Biochemist: A strand tyrosine, surrounded by lysines and arginines, marks this site on a DUF3016 domain-containing protein from Thalassotalea.

The target sequence is MMQFISLLTFSGKRLTGVLMSVALATSLLASMQVSAASVQVEWREPDSYRDIHPAGRSHEQFRATTFTDLEHNFGKLAKSLPDNQLLKIVVRDLDLAGHVNMNSESPRRRFISSSYFPRMKFSYKLYDQSGHLIKAGGAYLKRPDFIASTAQEYKDKTLGYEKQMIDRWYAETFAPRDVK

The starting 72-residue minibinder is DEYYVVEFDGANVSNEELEELFDEYLDAWDELSDASDSGDGDAAEAMEELFKKMDALAEKMEDAMRRRARRQ

Predicted starting complex, target first:
């Protein structure tokens, strides 16, 4: 560590003393119209995702429904963030739980088995009200034990395996410990 | 849960140059995780090269932070 100490004496303790007298922790946030944090999701190159294959719907329709549902889940989670923050997510890969045999002519269905566990890769950036980056990272979520480890309430939901993976990541990354 | 996670304090990357370096770091991490999953016989060599690239990017970010600190 280089030592550059000589320039730090101008604003130190004199300003600290003044700042302690401004302990107006009760300073008022009057007239603030507060809205929940928002989420933006970019689905990067979805044609390259490992598995978002439809069973009985067109590829376009299934993709749109799937992305909308997962975006809604991210939006729900972001309600726990301080108001006026922005969470930007870039999804880089999605492998839905289960498998669809795309060579089968009919009927197609998504078969759930332990061999086809869900995976999701995304990056995220969290910004404060002023547009300053607060937190950023990348996550590659994999759940090989998803059949045994997924709660029944999630299994009853559309995309429940994927949603539980995301919800657990979010709780570990952003939410206070007492909301886990 | 098995997962690969990289996280940064936003204050360290709240700068245009640092954000660009961070985005390159994330792109390298993305490639590395793909190589890790592939099971390809060439994966070990590709992973080594990606680790070197990530180390170099981390060093550039560290250098940029040092330059920024001197201007303050």
């Amino acid at each position: 560590m280089m030592q550059f100490i000589s320039l730090l004496t101008f604003s130190g303790k004199r300003l600290t003393g003044v700042l302690m007298s401004v302990a107006l922790a009760t300073s008022l946030l009057a007239s603030m119209q507060v809205s929940a944090a928002s989420v933006q999701v970019e689905w990067r190159e979805p044609d390259s995702y490992r598995d978002i294959h439809p069973a009985g719907r067109s590829h376009e329709q299934f993709r749109a429904t799937t992305f909308t549902d997962l975006e809604h889940n991210f939006g729900k989670l972001a309600k726990s963030l301080p108001d006026n923050q922005l969470l930007k997510i870039v999804v880089r890969d999605l492998d839905l739980a289960g498998h669809v045999n795309m060579n089968s002519e009919s009927p197609r269905r998504r078969f759930i088995s332990s061999s086809y566990f869900p995976r999701m890769k995304f990056s995220y950036k969290l910004y404060d009200q002023s547009g300053h980056l607060i937190k950023a990272g990348g996550a590659y979520l994999k759940r090989p034990d998803f059949i045994a480890s997924t709660a029944q309430e999630y299994k009853d939901k559309t995309l429940g395996y994927e949603k539980q993976m995301i919800d657990r990541w979010y709780a570990e990354t952003f939410a206070p410990r007492d909301v886990k | 849960d098995e997962y690969y996670v990289v996280e940064f304090d936003g204050a360290n990357v709240s700068n245009e140059e640092l954000e660009e370096l961070f985005d390159e770091y994330l792109d390298a991490w993305d490639e590395l995780s793909d190589a890790s999953d592939s099971g390809d016989g060439d994966a070990a060599e590709a992973m080594e090269e990606l680790f070197k690239k990530m180390d170099a990017l981390a060093e550039k970010m560290e250098d940029a932070m040092r330059r920024r600190a001197r201007r303050q």

Structural biologist: That is target Tyr140, which the binder's first helix covers. Every structure and binding outcome here is computed, not measured.

Biochemist: What is the verdict on F22K+D37F?

Structural biologist: Strongly unfavourable; predicted binding plunges. In that helix, binder Phe22 rests on target Lys125, Ala136 and Gly137, while Asp37 pairs with target Arg50, Arg119 and Lys142 and hydrogen-bonds to Tyr140. The mutant has no reliable pose. Putting lysine beside lysine and removing an acid from a basic cluster could both hurt.

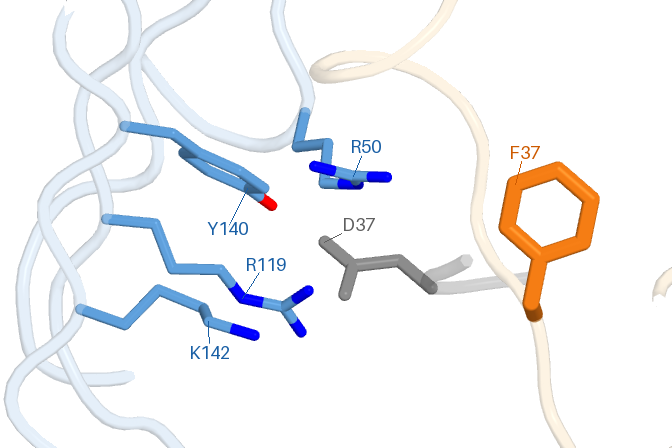
D37F on the earlier pose near target Arg50, Arg119, Tyr140 and Lys142, with the old side chain gray, the new orange and the target blue. In every panel, a dashed line is a polar contact in that particular model; only those that persist from model to model count as bonds in the text.

Biochemist: How would you classify Y3D+S14K+L26I?

Structural biologist: Enhancing, by prediction, so it becomes the incumbent. Binder loop position 3 trades a hydrogen bond to target Glu172 for contacts with Leu141, the Lys142 backbone and Arg143, whose charge suits aspartate. Binder Lys14 leans more closely on target His132, and Ile26 keeps leucine's contact with target Ser123. The pose shifts too, so no single change earns the credit.

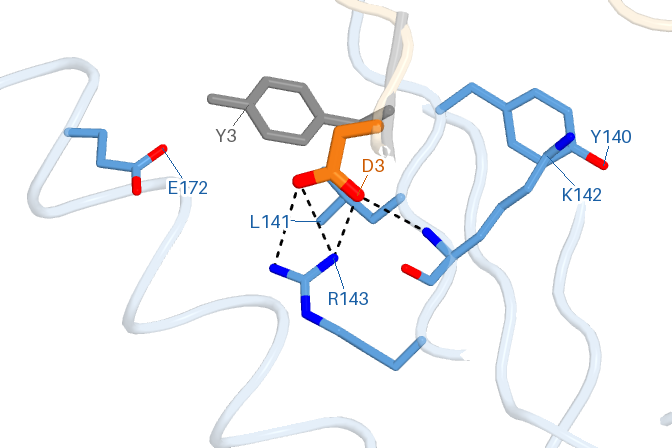
Y3D beside target Leu141, Lys142, Arg143 and Glu172.

Biochemist: Should N12G bind worse than the incumbent?

Structural biologist: No, it should bind better, and it stays. This binder loop position keeps its backbone hydrogen bond to target His132 and adds one to the Leu133 backbone, while binder Phe8 settles against Leu133. Glycine's flexibility probably lets the loop fit closer.

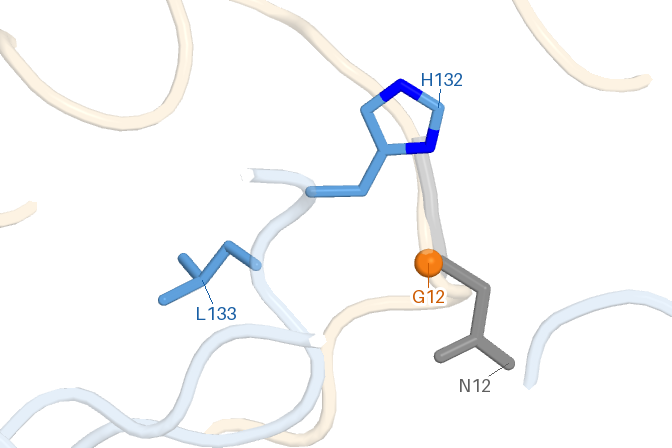
N12G near target His132 and Leu133, with the old binder on the new pose.

Biochemist: Does D1V+W29Y+F51L weaken or strengthen the grip?

Structural biologist: It weakens the modelled grip greatly. Binder Trp29 spans target Lys121, Gly138, Ala139 and Tyr140, whereas tyrosine only grazes Tyr140. Binder Val1 loses aspartate's contact with target Pro144, and Leu51, in the second helix, still meets target Phe4. Lost packing at 29 is plausibly the cause, though it isn't isolated.

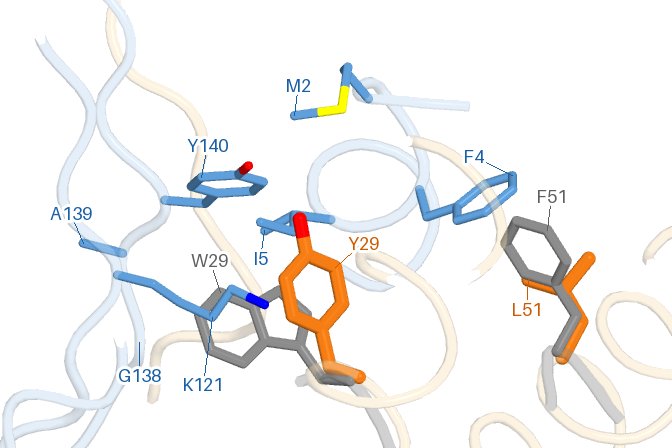
W29Y and F51L with target Phe4, Lys121, Gly138, Ala139 and Tyr140.

Biochemist: What is your verdict on W29F+S33T?

Structural biologist: Favourable; predicted binding rises, and both carry forward. Binder Phe29 covers just target Gly138 and Ala139, and Thr33 keeps serine's hydrogen bond to target Lys121 and contact with Tyr140. In the shifted pose, binder Tyr4 also reaches Tyr140. A compact nonpolar ring may suit those small target residues, so tryptophan's bulk appears dispensable.

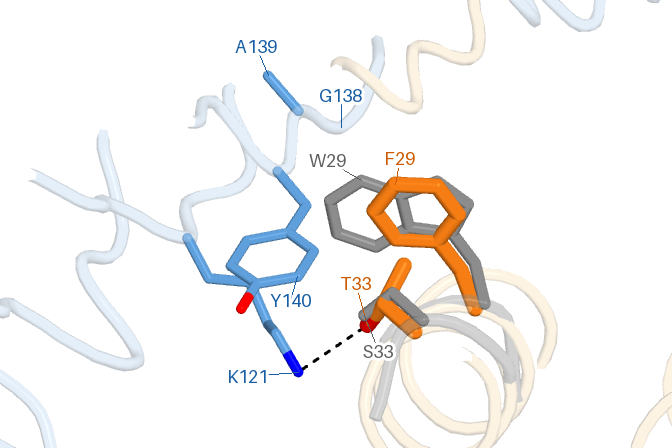
W29F and S33T near target Lys121, Gly138, Ala139 and Tyr140, with the old binder on the new pose.

Biochemist: Is D3E+G12N enhancing, neutral or detrimental?

Structural biologist: Detrimental to predicted affinity. Binder Glu3 retains aspartate's contacts, including the salt bridge to target Arg143, and Asn12 still bonds to target His132. The contacts don't explain the drop, although it fits the earlier preference for glycine at 12.

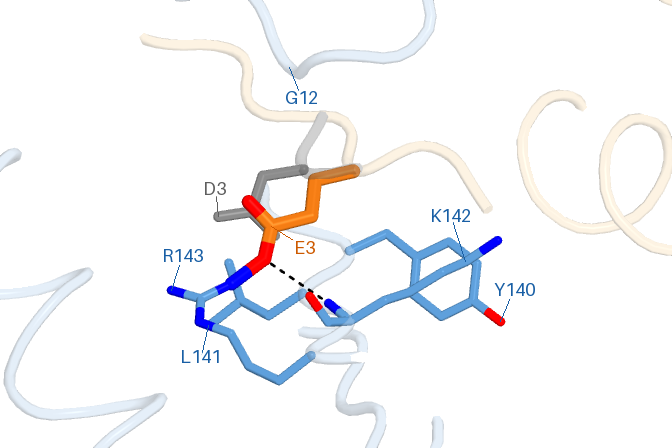
D3E beside target Leu141, Lys142 and Arg143.

Biochemist: Would F8H+F29T+D30Q+M61V fall behind the incumbent?

Structural biologist: Yes, it should bind far worse, and no trustworthy pose emerges. In the incumbent, binder Phe8 pairs its backbone with target Ala136, Phe29 covers target Gly138 and Ala139, and Asp30 bridges to target Arg92 and Lys121. Binder Met61 has no lasting contact. Losing two nonpolar rings and a charge together may be too much.

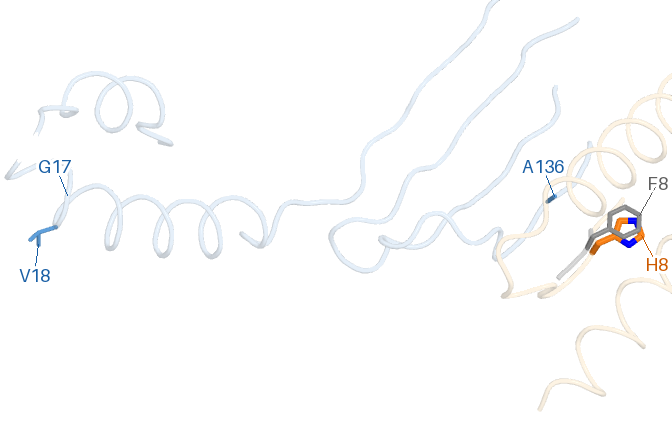
F8H near target Gly17, Val18 and Ala136.

Biochemist: What does Y4R+I26T do to the grip?

Structural biologist: It weakens it sharply in the prediction. On the binder's strand, Arg4 preserves backbone pairing with target Tyr140 but loses tyrosine's packing there. Binder Thr26 still touches target Ser123 and hydrogen-bonds to Arg92 instead of packing against it. I suspect that shedding hydrophobic surface and adding positive charge near a basic face outweigh that bond.

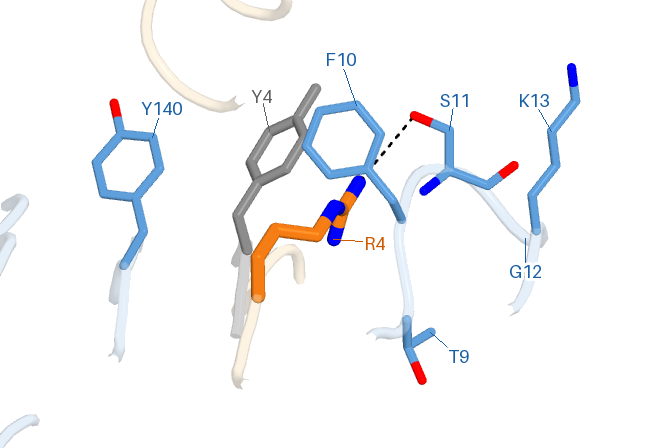
Y4R with target Tyr140 and the stretch from Thr9 to Lys13.

Biochemist: And the verdict on E62F?

Structural biologist: Neutral; computed binding is flat, and the incumbent stands. Neither side chain at this second-helix position of the binder keeps a target contact, so the ring presumably has little to offer.

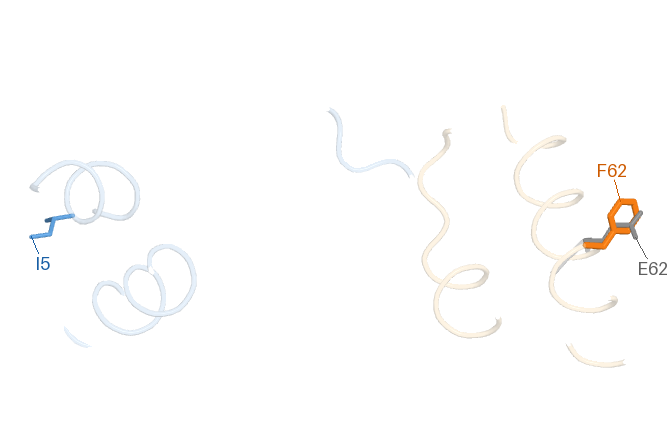
E62F with target Ile5.

Biochemist: Where would you class V5Y+F8L+D30F?

Structural biologist: As neutral for predicted affinity, so it isn't adopted. Binder Tyr5, like valine, only brushes the target strand. Binder Leu8 leaves target Gly17 and packs against Ala136, keeping the backbone bond. Binder Phe30 exchanges salt bridges for packing on target Arg92, Lys121 and Phe122. Those long basic side chains offer hydrocarbon stems as well as charge, though gains and losses could be cancelling.

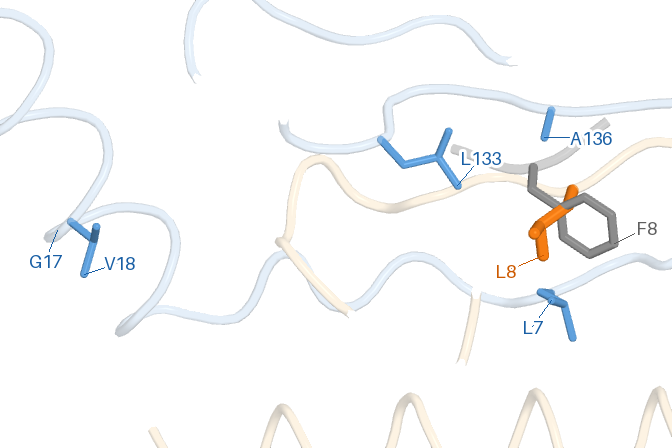
F8L near target Gly17, Val18, Leu133 and Ala136.

Biochemist: Is E2H expected to bind worse?

Structural biologist: No, about the same, and the incumbent remains. Either residue in this binder loop rests on target Pro144, a contact that apparently needs no negative charge.

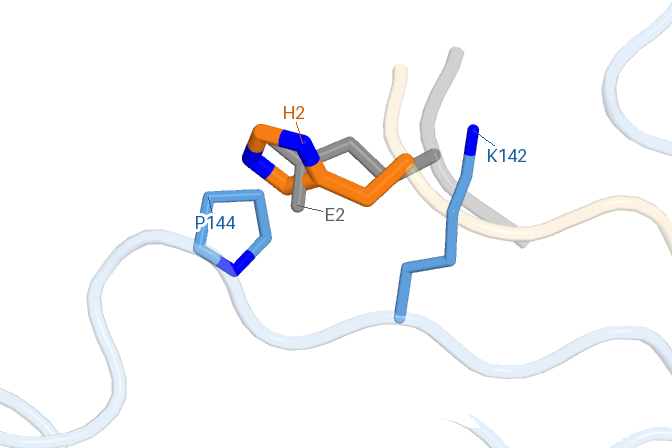
E2H beside target Lys142 and Pro144.

Biochemist: Does D1S+E7Q+G10A+D30F loosen or tighten the grip?

Structural biologist: It tightens the modelled grip, making a new incumbent. Binder Ala10 keeps its backbone bond to target Ile134 and adds packing on Leu133 and Ile134. Binder Phe30 again trades salt bridges for packing, now reaching target Ser123 too. Binder Gln7 gives up the salt bridge to target Lys135, which binder Asp9 takes over, and Ser1 merely skims target Arg143. The added nonpolar contact may help, but D30F also appears in a neutral mutant, so I can't single it out.

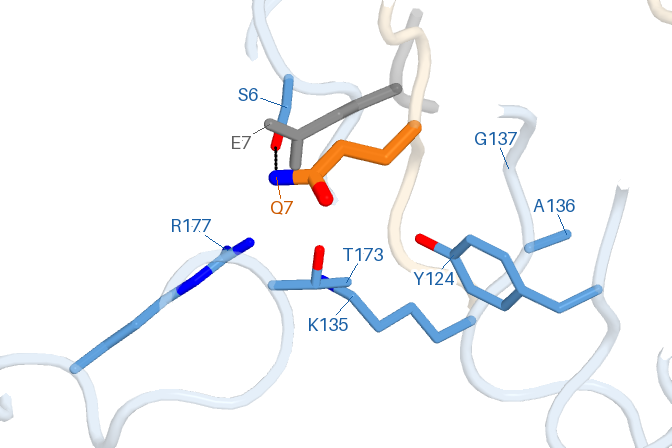
E7Q among target Tyr124, Lys135, Ala136, Gly137, Thr173 and Arg177.

Biochemist: How do you judge Q7A+D23E+L32F?

Structural biologist: Neutral; predicted binding holds level, and nothing carries forward. Binder Ala7, like glutamine, only lightly touches the target around Lys135. Binder Glu23 preserves the salt bridge to target Lys125, suggesting either acid can reach. Binder position 32 stays out of the interface.

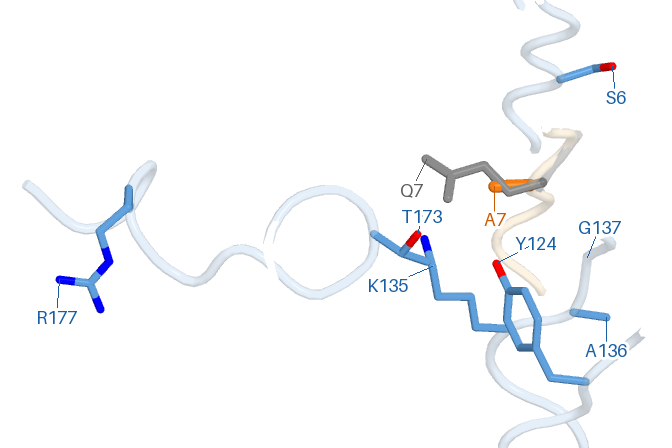
Q7A near target Ser6, Tyr124, Lys135, Ala136 and Gly137.

Biochemist: Which class fits V6G+I26M+F29L+L32E?

Structural biologist: Severely detrimental, by prediction. Binder Val6 packs against target Leu8 and Gly138 and pairs with the Gly138 backbone; glycine, a poor strand former, loses all of that. Binder Leu29 abandons target Gly138 and Ala139, while Met26 keeps target Ser123 and adds Gly138. Binder Glu32 makes no lasting contact. The losses at 6 and 29 are the likeliest causes.

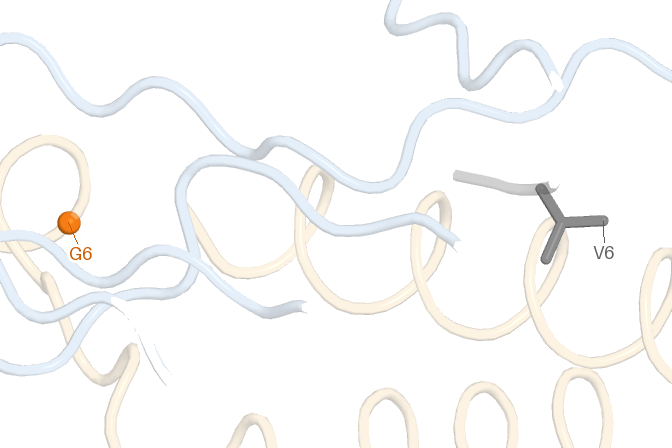
V6G with the old binder on the new pose, and no target residue near enough to draw.

Biochemist: Should Y4V+Q7E+A11G bind worse than the incumbent?

Structural biologist: No, it should bind about equally, so the incumbent holds. Binder Val4 loses packing on target Tyr140 and Lys142 but retains the backbone pairing. Binder Glu7 reclaims target Lys135 from Asp9, and binder Gly11, where alanine only grazed target Leu133, bonds to the Ile134 backbone. Position 4 can evidently do without a ring, at least alongside these changes.

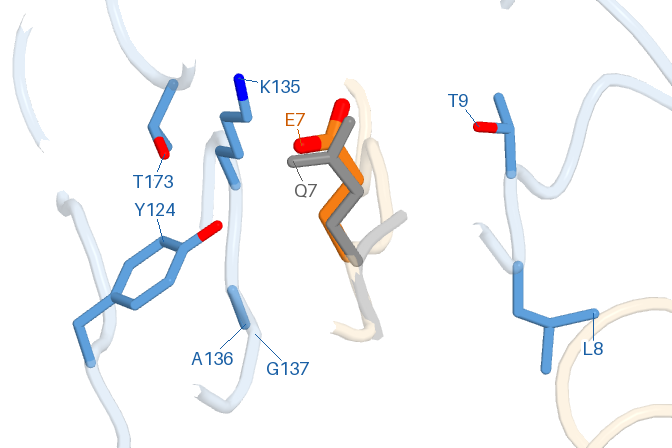
Q7E near target Tyr124, Lys135 and Thr173, with the old binder on the new pose.

Biochemist: Which design comes out best overall?

Structural biologist: The one carrying D1S+Y3D+E7Q+G10A+N12G+S14K+L26I+W29F+D30F+S33T. It is predicted to bind far better than the start, with a confidently modelled interface.

Its sequence is SEDYVVQFDAAGVKNEELEELFDEYIDAFFELTDASDSGDGDAAEAMEELFKKMDALAEKMEDAMRRRARRQ

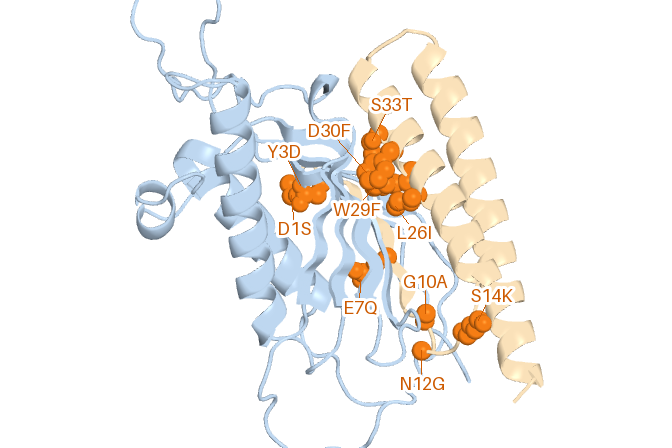
The final complex, target pale blue and binder pale orange, with side chains that differ from the start as orange spheres.

Biochemist: What does this target want from a binder?

Structural biologist: The predictions favor a strand pairing through binder positions 4, 6, 8 and 10 with target Tyr140, Gly138, Ala136 and Ile134. Valine at 6 and alanine at 10 add packing, and glycine at 12 is the one gain shown in isolation.

Alongside, they favor a helix laying nonpolar side chains across the target's sheet: phenylalanine at 22 and 29, isoleucine at 26, and optionally phenylalanine at 30, with Thr33 against target Lys121 and Tyr140. Binder acids meet the surrounding bases, with 3 facing target Arg143, 7 or 9 facing Lys135, 19 and 23 facing Lys125, 27 facing Arg92, 34 facing Lys121 and 37 facing Arg50. Binder positions 2, 7 and 62 look tolerant.

They argue against positive charge at 4 or 22, glycine at 6, losing the acid at 37, threonine at 26, and tyrosine, threonine or leucine at 29. Each of those warnings comes from a mutant with several changes, so none is established on its own.